# Designing a minibinder against riboflavin kinase

How does a small helical protein hold on to a surface made largely of loops? This site on riboflavin kinase mixes exposed backbone with leucines, aromatic rings and charges of both signs. A binder has to cover the oily parts without leaving polar groups buried and unpaired. All structures and binding outcomes here come from a prediction model, and none is measured experimentally.

The target sequence: MRSLPFFCRGQVVRGFGRGSKQLGIPTANFPEQVVDNLPADVSTGIYYGWASVGSGEVHKMVVSIGWNPYYKNVKKSMETHIIHTFKEDFYGEILNVAIVGYLRPEKNFDSLESLISAIQGDIEEAKKQLDLPEHLKLKDDNFFQVSKSKIMNGH

The starting 75-residue binder: MKLTSGEYYRFIFKLLDEAFDKYEDPEEAFKEFVKRVKEAKDPELIKFIEEALEKYPDPKTFDEVIEFVKEMLNQ

This is the structural model for those sequences.
Amino acid sequence: MRSLPFFCRGQVVRGFGRGSKQLGIPTANFPEQVVDNLPADVSTGIYYGWASVGSGEVHKMVVSIGWNPYYKNVKKSMETHIIHTFKEDFYGEILNVAIVGYLRPEKNFDSLESLISAIQGDIEEAKKQLDLPEHLKLKDDNFFQVSKSKIMNGH
Amino acid sequence: MKLTSGEYYRFIFKLLDEAFDKYEDPEEAFKEFVKRVKEAKDPELIKFIEEALEKYPDPKTFDEVIEFVKEMLNQ
Repeated sequence: MRSLPFFCRGQVVRGFGRGSKQLGIPTANFPEQVVDNLPADVSTGIYYGWASVGSGEVHKMVVSIGWNPYYKNVKKSMETHIIHTFKEDFYGEILNVAIVGYLRPEKNFDSLESLISAIQGDIEEAKKQLDLPEHLKLKDDNFFQVSKSKIMNGH
Repeated sequence: MKLTSGEYYRFIFKLLDEAFDKYEDPEEAFKEFVKRVKEAKDPELIKFIEEALEKYPDPKTFDEVIEFVKEMLNQ
């Protein structure tokens, strides 16, 4: 897609939700305003990329871009899974995301277990893709450096 | 039920998380979750939650609400 890599920031309301974490899919959601700014040629599907919380370290991530079932074909949704175990919630922090590449279209599932299994496969493919040199360099992109308060405030 | 879009599962996760963000008390969070699912006015979602309520009508703890949602999503 011509619009990738795509960079965005947004304040997360709650970090990873307690419910989705307990269901096995820790997910952070962007505010609707950020999702509305996705380029038109970024289709629905599963993507891989880089994410950081506030001025924290940059981690591999998987993100799902889909339609909100309540507003089908009108509003997209964006659910981010950061491949990292956070020790504390990051409620109210800025989520910084670089969407790097496309993995697959959204699928239909007959169970929660089959959904979780598919997500685990997406995580493994994302790790492979993000270790390729052309994708790995984006971990150190200036986008993530300017998100650190030291860089923005110390000069 | 056969195949359901991953978008529906993720929507349910979102509503569940929003309910727990709003209410620390699991019983109040559960009432909010059910309300929000029904407010989508999606017949398939309403069918899923009504079937789950027949089997598990009154979850009272965080773990019981999680089990309710697993039942709802797994038929």

Each design mutates the parent sequence, meaning the best binder so far. Mutations always belong to the binder, and target residues are labelled as such.

1. T4K and D21Q. Thr4, in the opening loop, makes a backbone-to-backbone hydrogen bond with target Phe109, while Asp21 in helix 1 forms a salt bridge with target Arg14. The variant is predicted to bind more strongly, and it becomes the parent sequence. Lys4 keeps the backbone bond, which needs no particular side chain, and Gln21 only grazes the arginine. The salt bridge appears dispensable, but the contacts do not explain the gain.

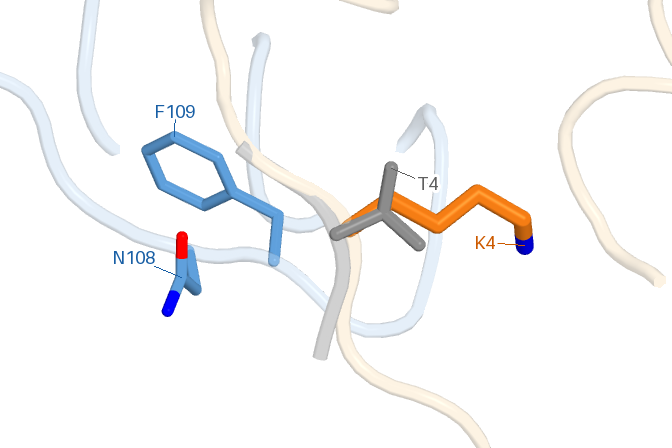
T4K beside target Asn108 and Phe109, with the old side chain gray, the new one orange and the target's residues blue. Each close-up shows one of several predicted models, with close polar atoms joined by dashes; a bond that most other predictions lack is treated as absent in the text.

2. E7Y and F13I, both in helix 1. Glu7 lies against target Gly66 and Trp67, hydrogen bonding to the latter's backbone, and Phe13 rests on target Ser20, Leu23, Leu112 and Leu115. The pair is expected to make the binder neither tighter nor looser, so the parent stays. Tyr7 hydrogen bonds to target Thr44 and packs against Gly66 and Glu106, while the smaller Ile13 loses target Leu112 and Leu115. New hydrogen bonds elsewhere, to target Arg18 and Tyr70, may help offset the loss.

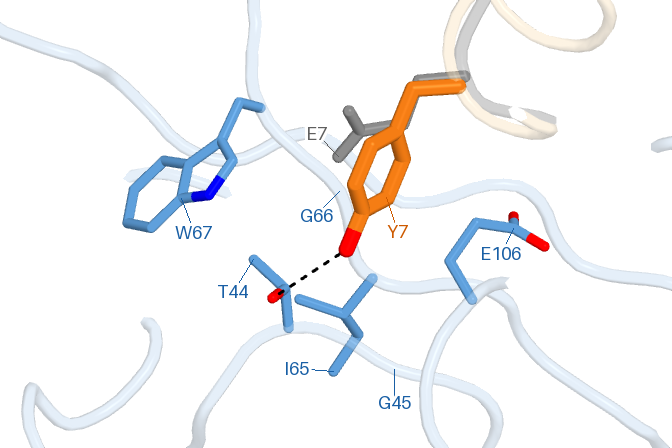
E7Y with target Thr44, Gly66, Trp67 and Glu106.

3. I66F and L73Q, both in helix 4. Ile66 touches target Gly19 and Gln22, and Leu73 meets target Leu112. Set against the parent, this variant is predicted to be a much weaker binder. The model cannot place it reliably. A bulky ring could crowd the target's helix, or a polar amide could spoil the leucine pairing.

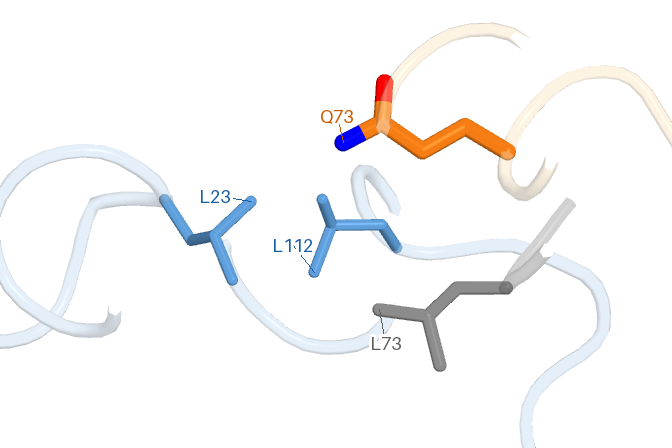
L73Q, overlaid on the parent's pose, with target Leu23 and Leu112.

4. Y9R and I66T. Tyr9 in helix 1 packs against target Phe109, Ser111, Leu112 and Leu115 and hydrogen bonds to the backbone of Phe109 and Ser111. Ile66 covers target Gly19 and Gln22. The variant is computed to bind far less strongly. No dependable complex emerges. Arginine plausibly suits the leucine-lined niche poorly, though threonine also removes nonpolar surface.

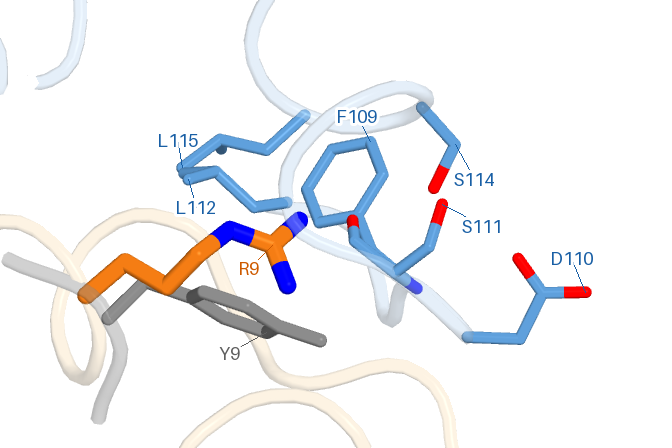
Y9R, overlaid on the parent's pose, with target Phe109, Ser111, Leu112 and Leu115.

5. K2R and F20I. Lys2, in the opening loop, just brushes target Phe109 and Asp110, and Phe20 in helix 1 leans on target Arg18. These mutations are predicted to make a tighter binder, and both join the parent sequence. Arg2 remains peripheral, and Ile20 only skims target Arg18 and Gly19. The ring is apparently unnecessary, but no new contact accounts for the improvement.

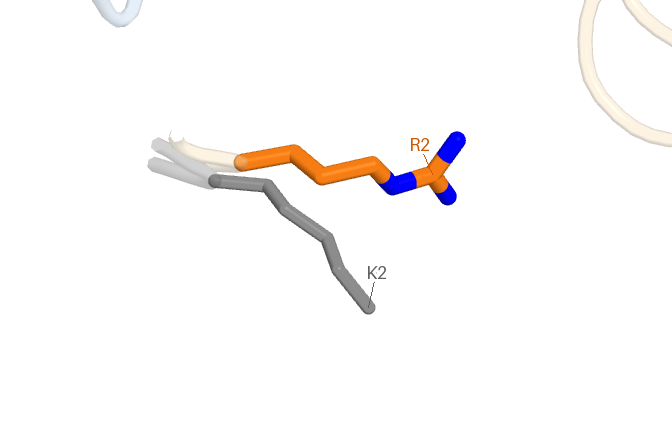
K2R, with no target residue near enough to be drawn.

6. F13K and I20N. Phe13 sits among target Ser20, Leu23, Ile25, Leu112 and Leu115, while Ile20 lies at the fringe near target Arg18. The variant is expected to be a far weaker binder than the parent. Its placement is uncertain. Burying a lysine charge in that oily cluster is the likeliest cost, although asparagine may also weaken helix 1.

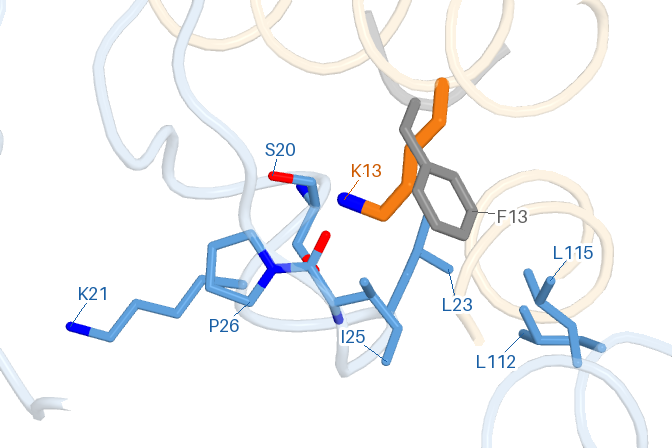
F13K, overlaid on the parent's pose, with target Leu23, Ile25, Leu112 and Leu115.

7. R10E and K70A. Arg10 in helix 1 packs against target Ser64 and Glu79 and forms a salt bridge with Glu106, despite the target's Arg104 nearby. Lys70 in helix 4 lies across target Leu23. The variant is predicted to bind much less strongly. The model settles on no pose. A glutamate facing other glutamates should be repelled, and alanine may leave the leucine less covered.

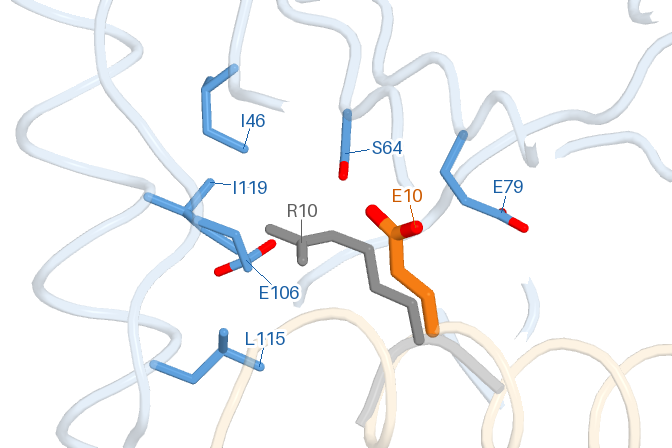
R10E, overlaid on the parent's pose, with target Ser64, Glu79 and Glu106.

8. Y9W and E18L, both in helix 1. Tyr9 bonds to the backbone of target Phe109 and Ser111, and Glu18 hardly reaches target Arg14. The pair loosens the modelled binding relative to the parent. Trp9 fills the same niche without those hydrogen bonds, Leu18 packs against the arginine, and binder Leu3 slips off target Phe109 and Asp110. This suggests that ring bulk cannot replace the tyrosine hydroxyl, though Leu18 may contribute.

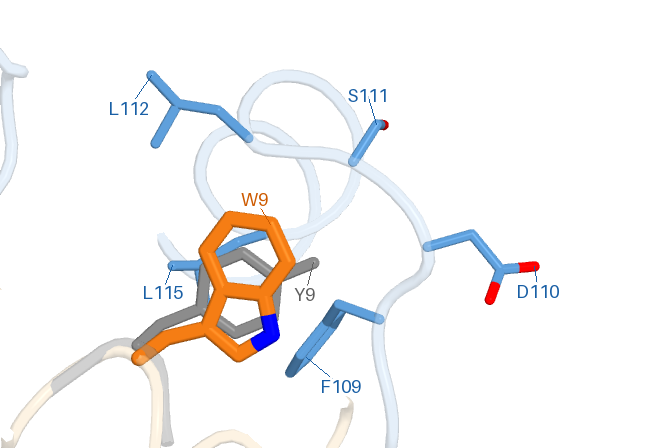
Y9W with target Phe109, Asp110, Ser111, Leu112 and Leu115.

9. F11Y and I20T, both in helix 1. Phe11 packs against target Tyr70 and Tyr71, while Ile20 skims target Arg18 and Gly19. Compared with the parent, the variant is a weaker binder in the prediction. Tyr11 keeps target Tyr70 but trades Tyr71 for Asn68 and Pro69, and Thr20 stays marginal. The added hydroxyl finds no hydrogen bond on the target and may displace the ring.

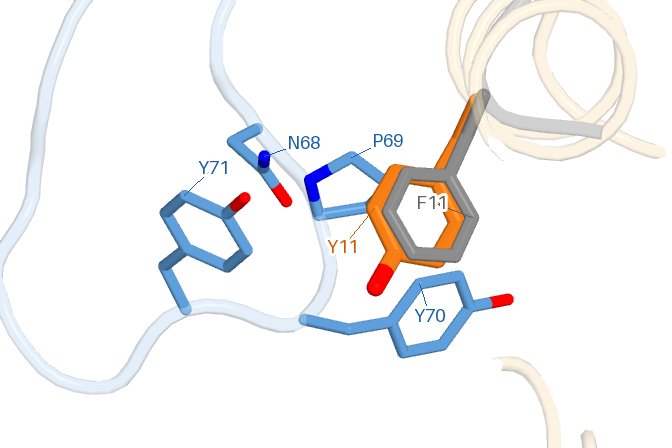
F11Y with target Asn68, Pro69, Tyr70 and Tyr71.

10. E7K and K14N, both in helix 1. Glu7 touches target Gly66, Trp67 and Pro69 and bonds to the Trp67 backbone, while Lys14 rests on target Arg14. The variant is expected to bind far less strongly. Asn14 gains hydrogen bonds to target Arg14 and Glu79, but Lys7 merely grazes target Glu106. Tyrosine, tolerated at position 7 in design 2, makes substitute contacts, so the trouble may be that lysine makes almost none.

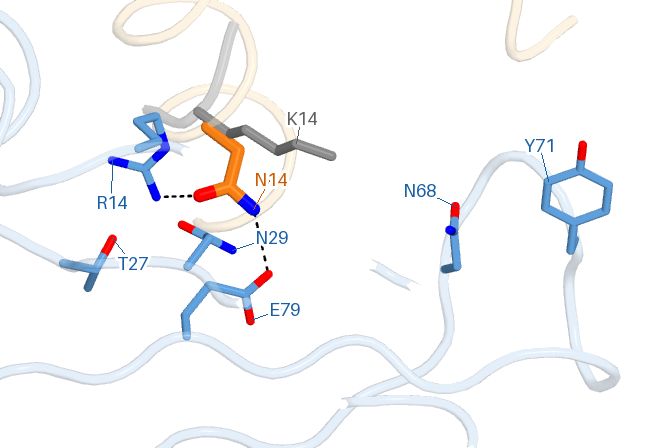
K14N with target Arg14, Asn29, Tyr71 and Glu79.

11. S5W and Y8L. Ser5, in the opening loop, lightly touches target Lys107 and Asn108, and Tyr8 in helix 1 packs against target Tyr70. These mutations are predicted to make a much looser binder. No reliable arrangement is found. Tryptophan may be too large so close to the target's loop, and leucine gives up an aromatic pairing.

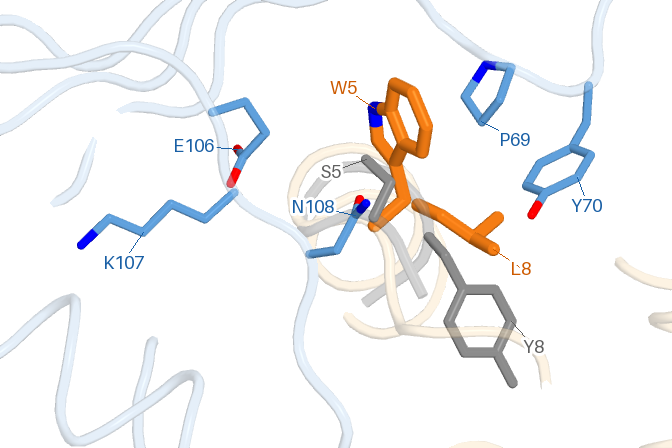
S5W and Y8L, overlaid on the parent's pose, with target Tyr70, Lys107 and Asn108.

12. F13Y and L16F, both in helix 1. Phe13 occupies the target's leucine-rich cluster, and Leu16 covers target Gly19 and Leu23. The variant is computed to be a weaker binder than the parent. Tyr13 hydrogen bonds to the backbone of target Leu23 but loses Ile25 and Leu115. Phe16 keeps its predecessor's partners, while binder Ile66 loses target Gly19. A polar tip at 13 or extra bulk at 16 could be disturbing the fit.

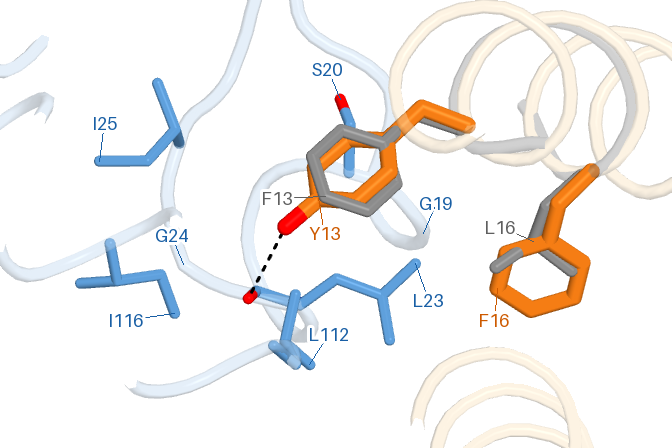
F13Y and L16F with target Gly19, Leu23, Ile25 and Leu112.

13. D42G and L73V. Asp42, in a loop, touches target Tyr70, and Leu73 touches target Leu112. The variant is predicted to bind much less strongly. It docks differently, with Gly42 just reaching target Leu112 and Val73 just reaching target Pro26. A floppier loop or a shorter helix 4 side chain may undermine the original arrangement.

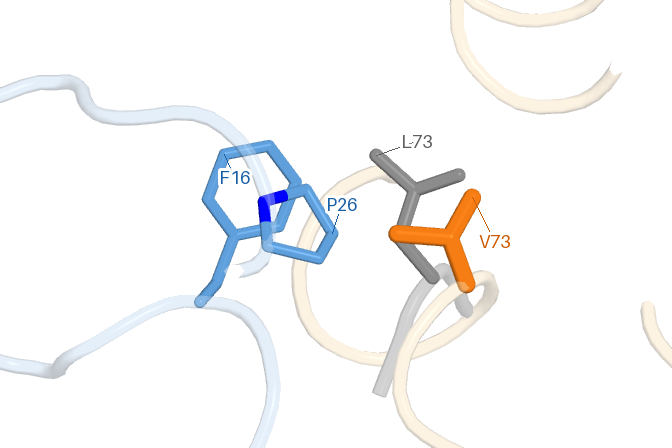
L73V, with the parent overlaid on the new pose, near target Phe16 and Pro26.

14. F11S and D17H. Phe11 meets target Tyr70 and Tyr71. Asp17 in helix 1 forms a salt bridge with target Arg14 and hydrogen bonds to the Gly19 and Ser20 backbone and the Ser20 side chain. The pair is expected to make binding far looser. Ser11 touches only target Pro69, and His17 barely reaches target Arg14, Phe16 and Thr27. A carboxylate suits backbone NH groups at the start of a helix, so losing it probably hurts, as may losing the ring.

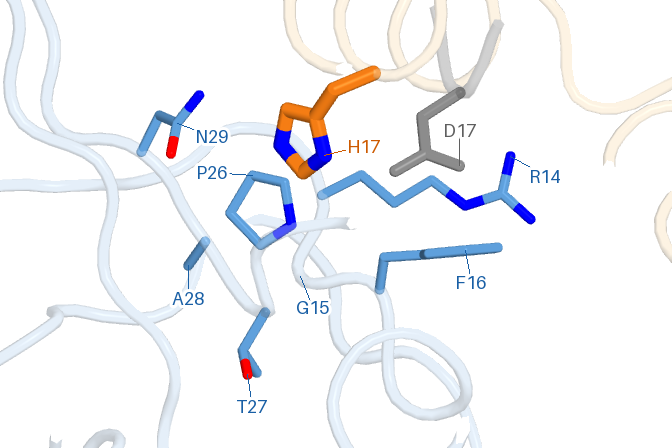
D17H with target Arg14, Phe16 and Thr27.

15. L3A and L45A. Leu3, in the opening loop, packs against target Phe109 and Asp110, and Leu45 in helix 3 touches target Tyr70. The variant is predicted to be about equivalent to the parent, which stays. Ala3 only brushes the target and Ala45 has no lasting contact. Target Tyr70 loses binder Tyr8 but gains Ala40, and binder Phe11 loses target Tyr71. These outer contacts seem replaceable.

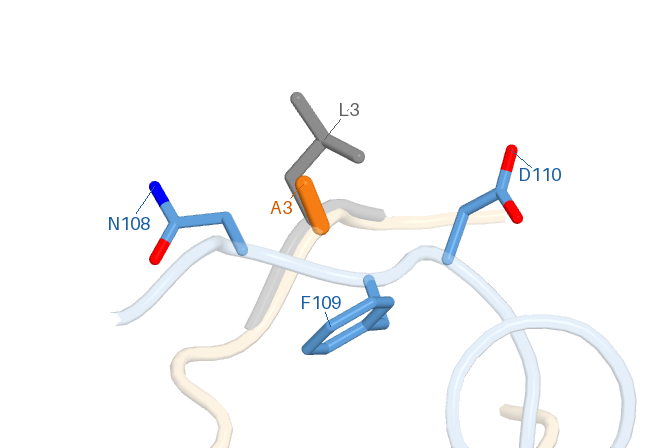
L3A with target Asn108, Phe109 and Asp110.

16. F13M and D17N. Phe13 fills the target's oily cluster, and Asp17 ties together target Arg14, Gly19 and Ser20. The variant is computed to bind far less strongly. The model offers no trustworthy pose. Since nonpolar isoleucine is tolerated at 13 in design 2, suspicion leans toward asparagine's missing charge, though methionine is not cleared.

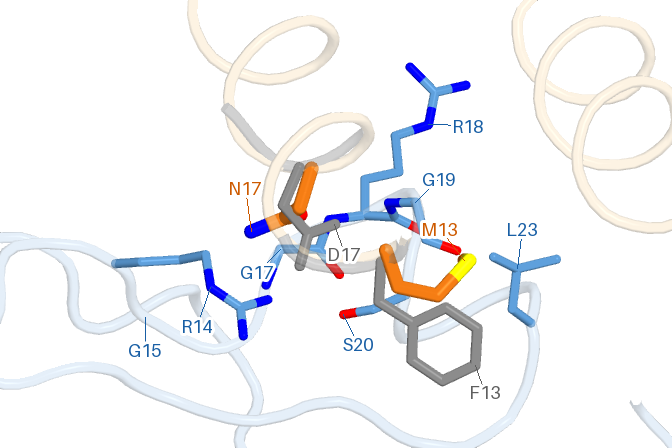
D17N and F13M, overlaid on the parent's pose, with target Arg14, Gly19, Ser20 and Leu23.

17. D42L and N74S. Asp42 rests against target Tyr70, and Asn74 in helix 4 hydrogen bonds to the backbone of target Leu112. These mutations are expected to make a much looser binder. Its position on the target is unresolved. Serine may be too short for that bond, and since design 13 also fares badly, aspartate may help shape the binder's loop.

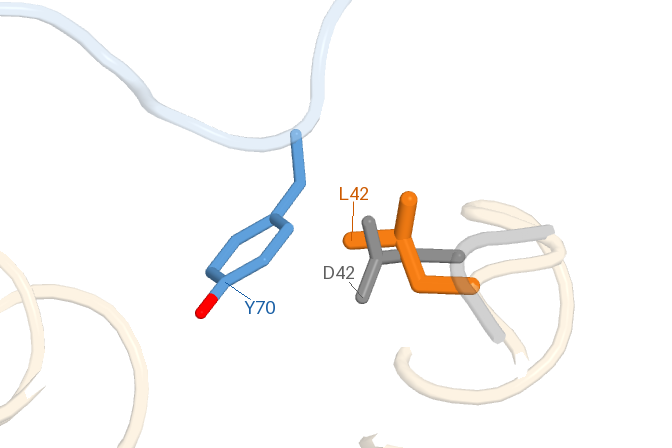
D42L, overlaid on the parent's pose, with target Tyr70.

18. F11Y and F62Y. Phe11 contacts target Tyr70 and Tyr71, and Phe62 in helix 4 packs against target Arg18 and Gln22. Against the parent, the variant is predicted to be a weaker binder. Tyr62 keeps its packing and adds hydrogen bonds to the arginine, but Tyr11 touches only target Pro69. Together with design 9, this points toward the hydroxyl at 11, although neither design tests it alone.

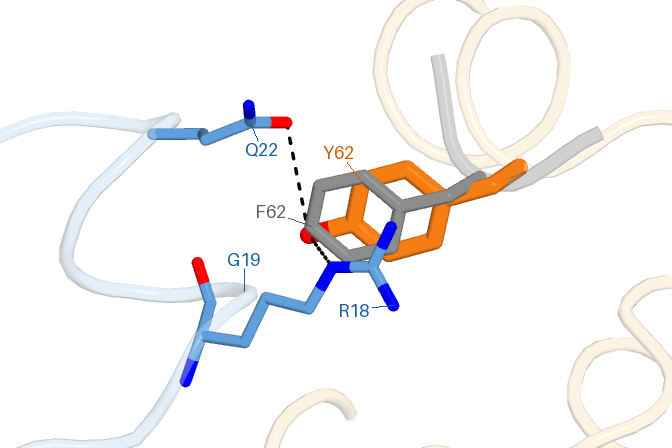
F62Y with target Arg18, Gly19 and Gln22.

The best binder overall is design 5, carrying K2R, T4K, F20I and D21Q. It is predicted to bind far better than the start, with a confidently modelled interface.

Its sequence: MRLKSGEYYRFIFKLLDEAIQKYEDPEEAFKEFVKRVKEAKDPELIKFIEEALEKYPDPKTFDEVIEFVKEMLNQ

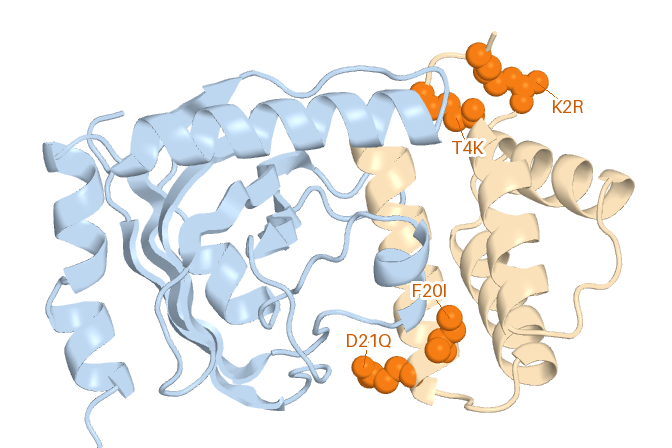
The final complex, with the target pale blue, the binder pale orange and the side chains that differ from the start as orange spheres.

So what does this target want? Mutations come in pairs here, so single-position preferences are inferences. The predictions favor an interface carried by binder helix 1: Tyr9 to pack and bond at the target's loop around Phe109, a positive Arg10 facing target Glu79 and Glu106, and a negative Asp17 at target Arg14, Gly19 and Ser20. They favor Phe11 beside the target's tyrosines and a nonpolar residue at 13, phenylalanine or possibly isoleucine, against its leucines. Position 7 seems to need a hydrogen bond and packing near target Gly66. The binder's Ile66, Leu73 and Asn74 in helix 4, and Asp42 in its loop, look worth keeping.

The binder's periphery is more forgiving: both predicted gains arise at positions 2, 4, 20 and 21, and Leu3 and Leu45 can shrink. The predictions argue against burying charge at 9 or 13, reversing it at 7 or 10, removing it at 17, or adding a hydroxyl at 11, and a new hydrogen bond alone does not guarantee a better design.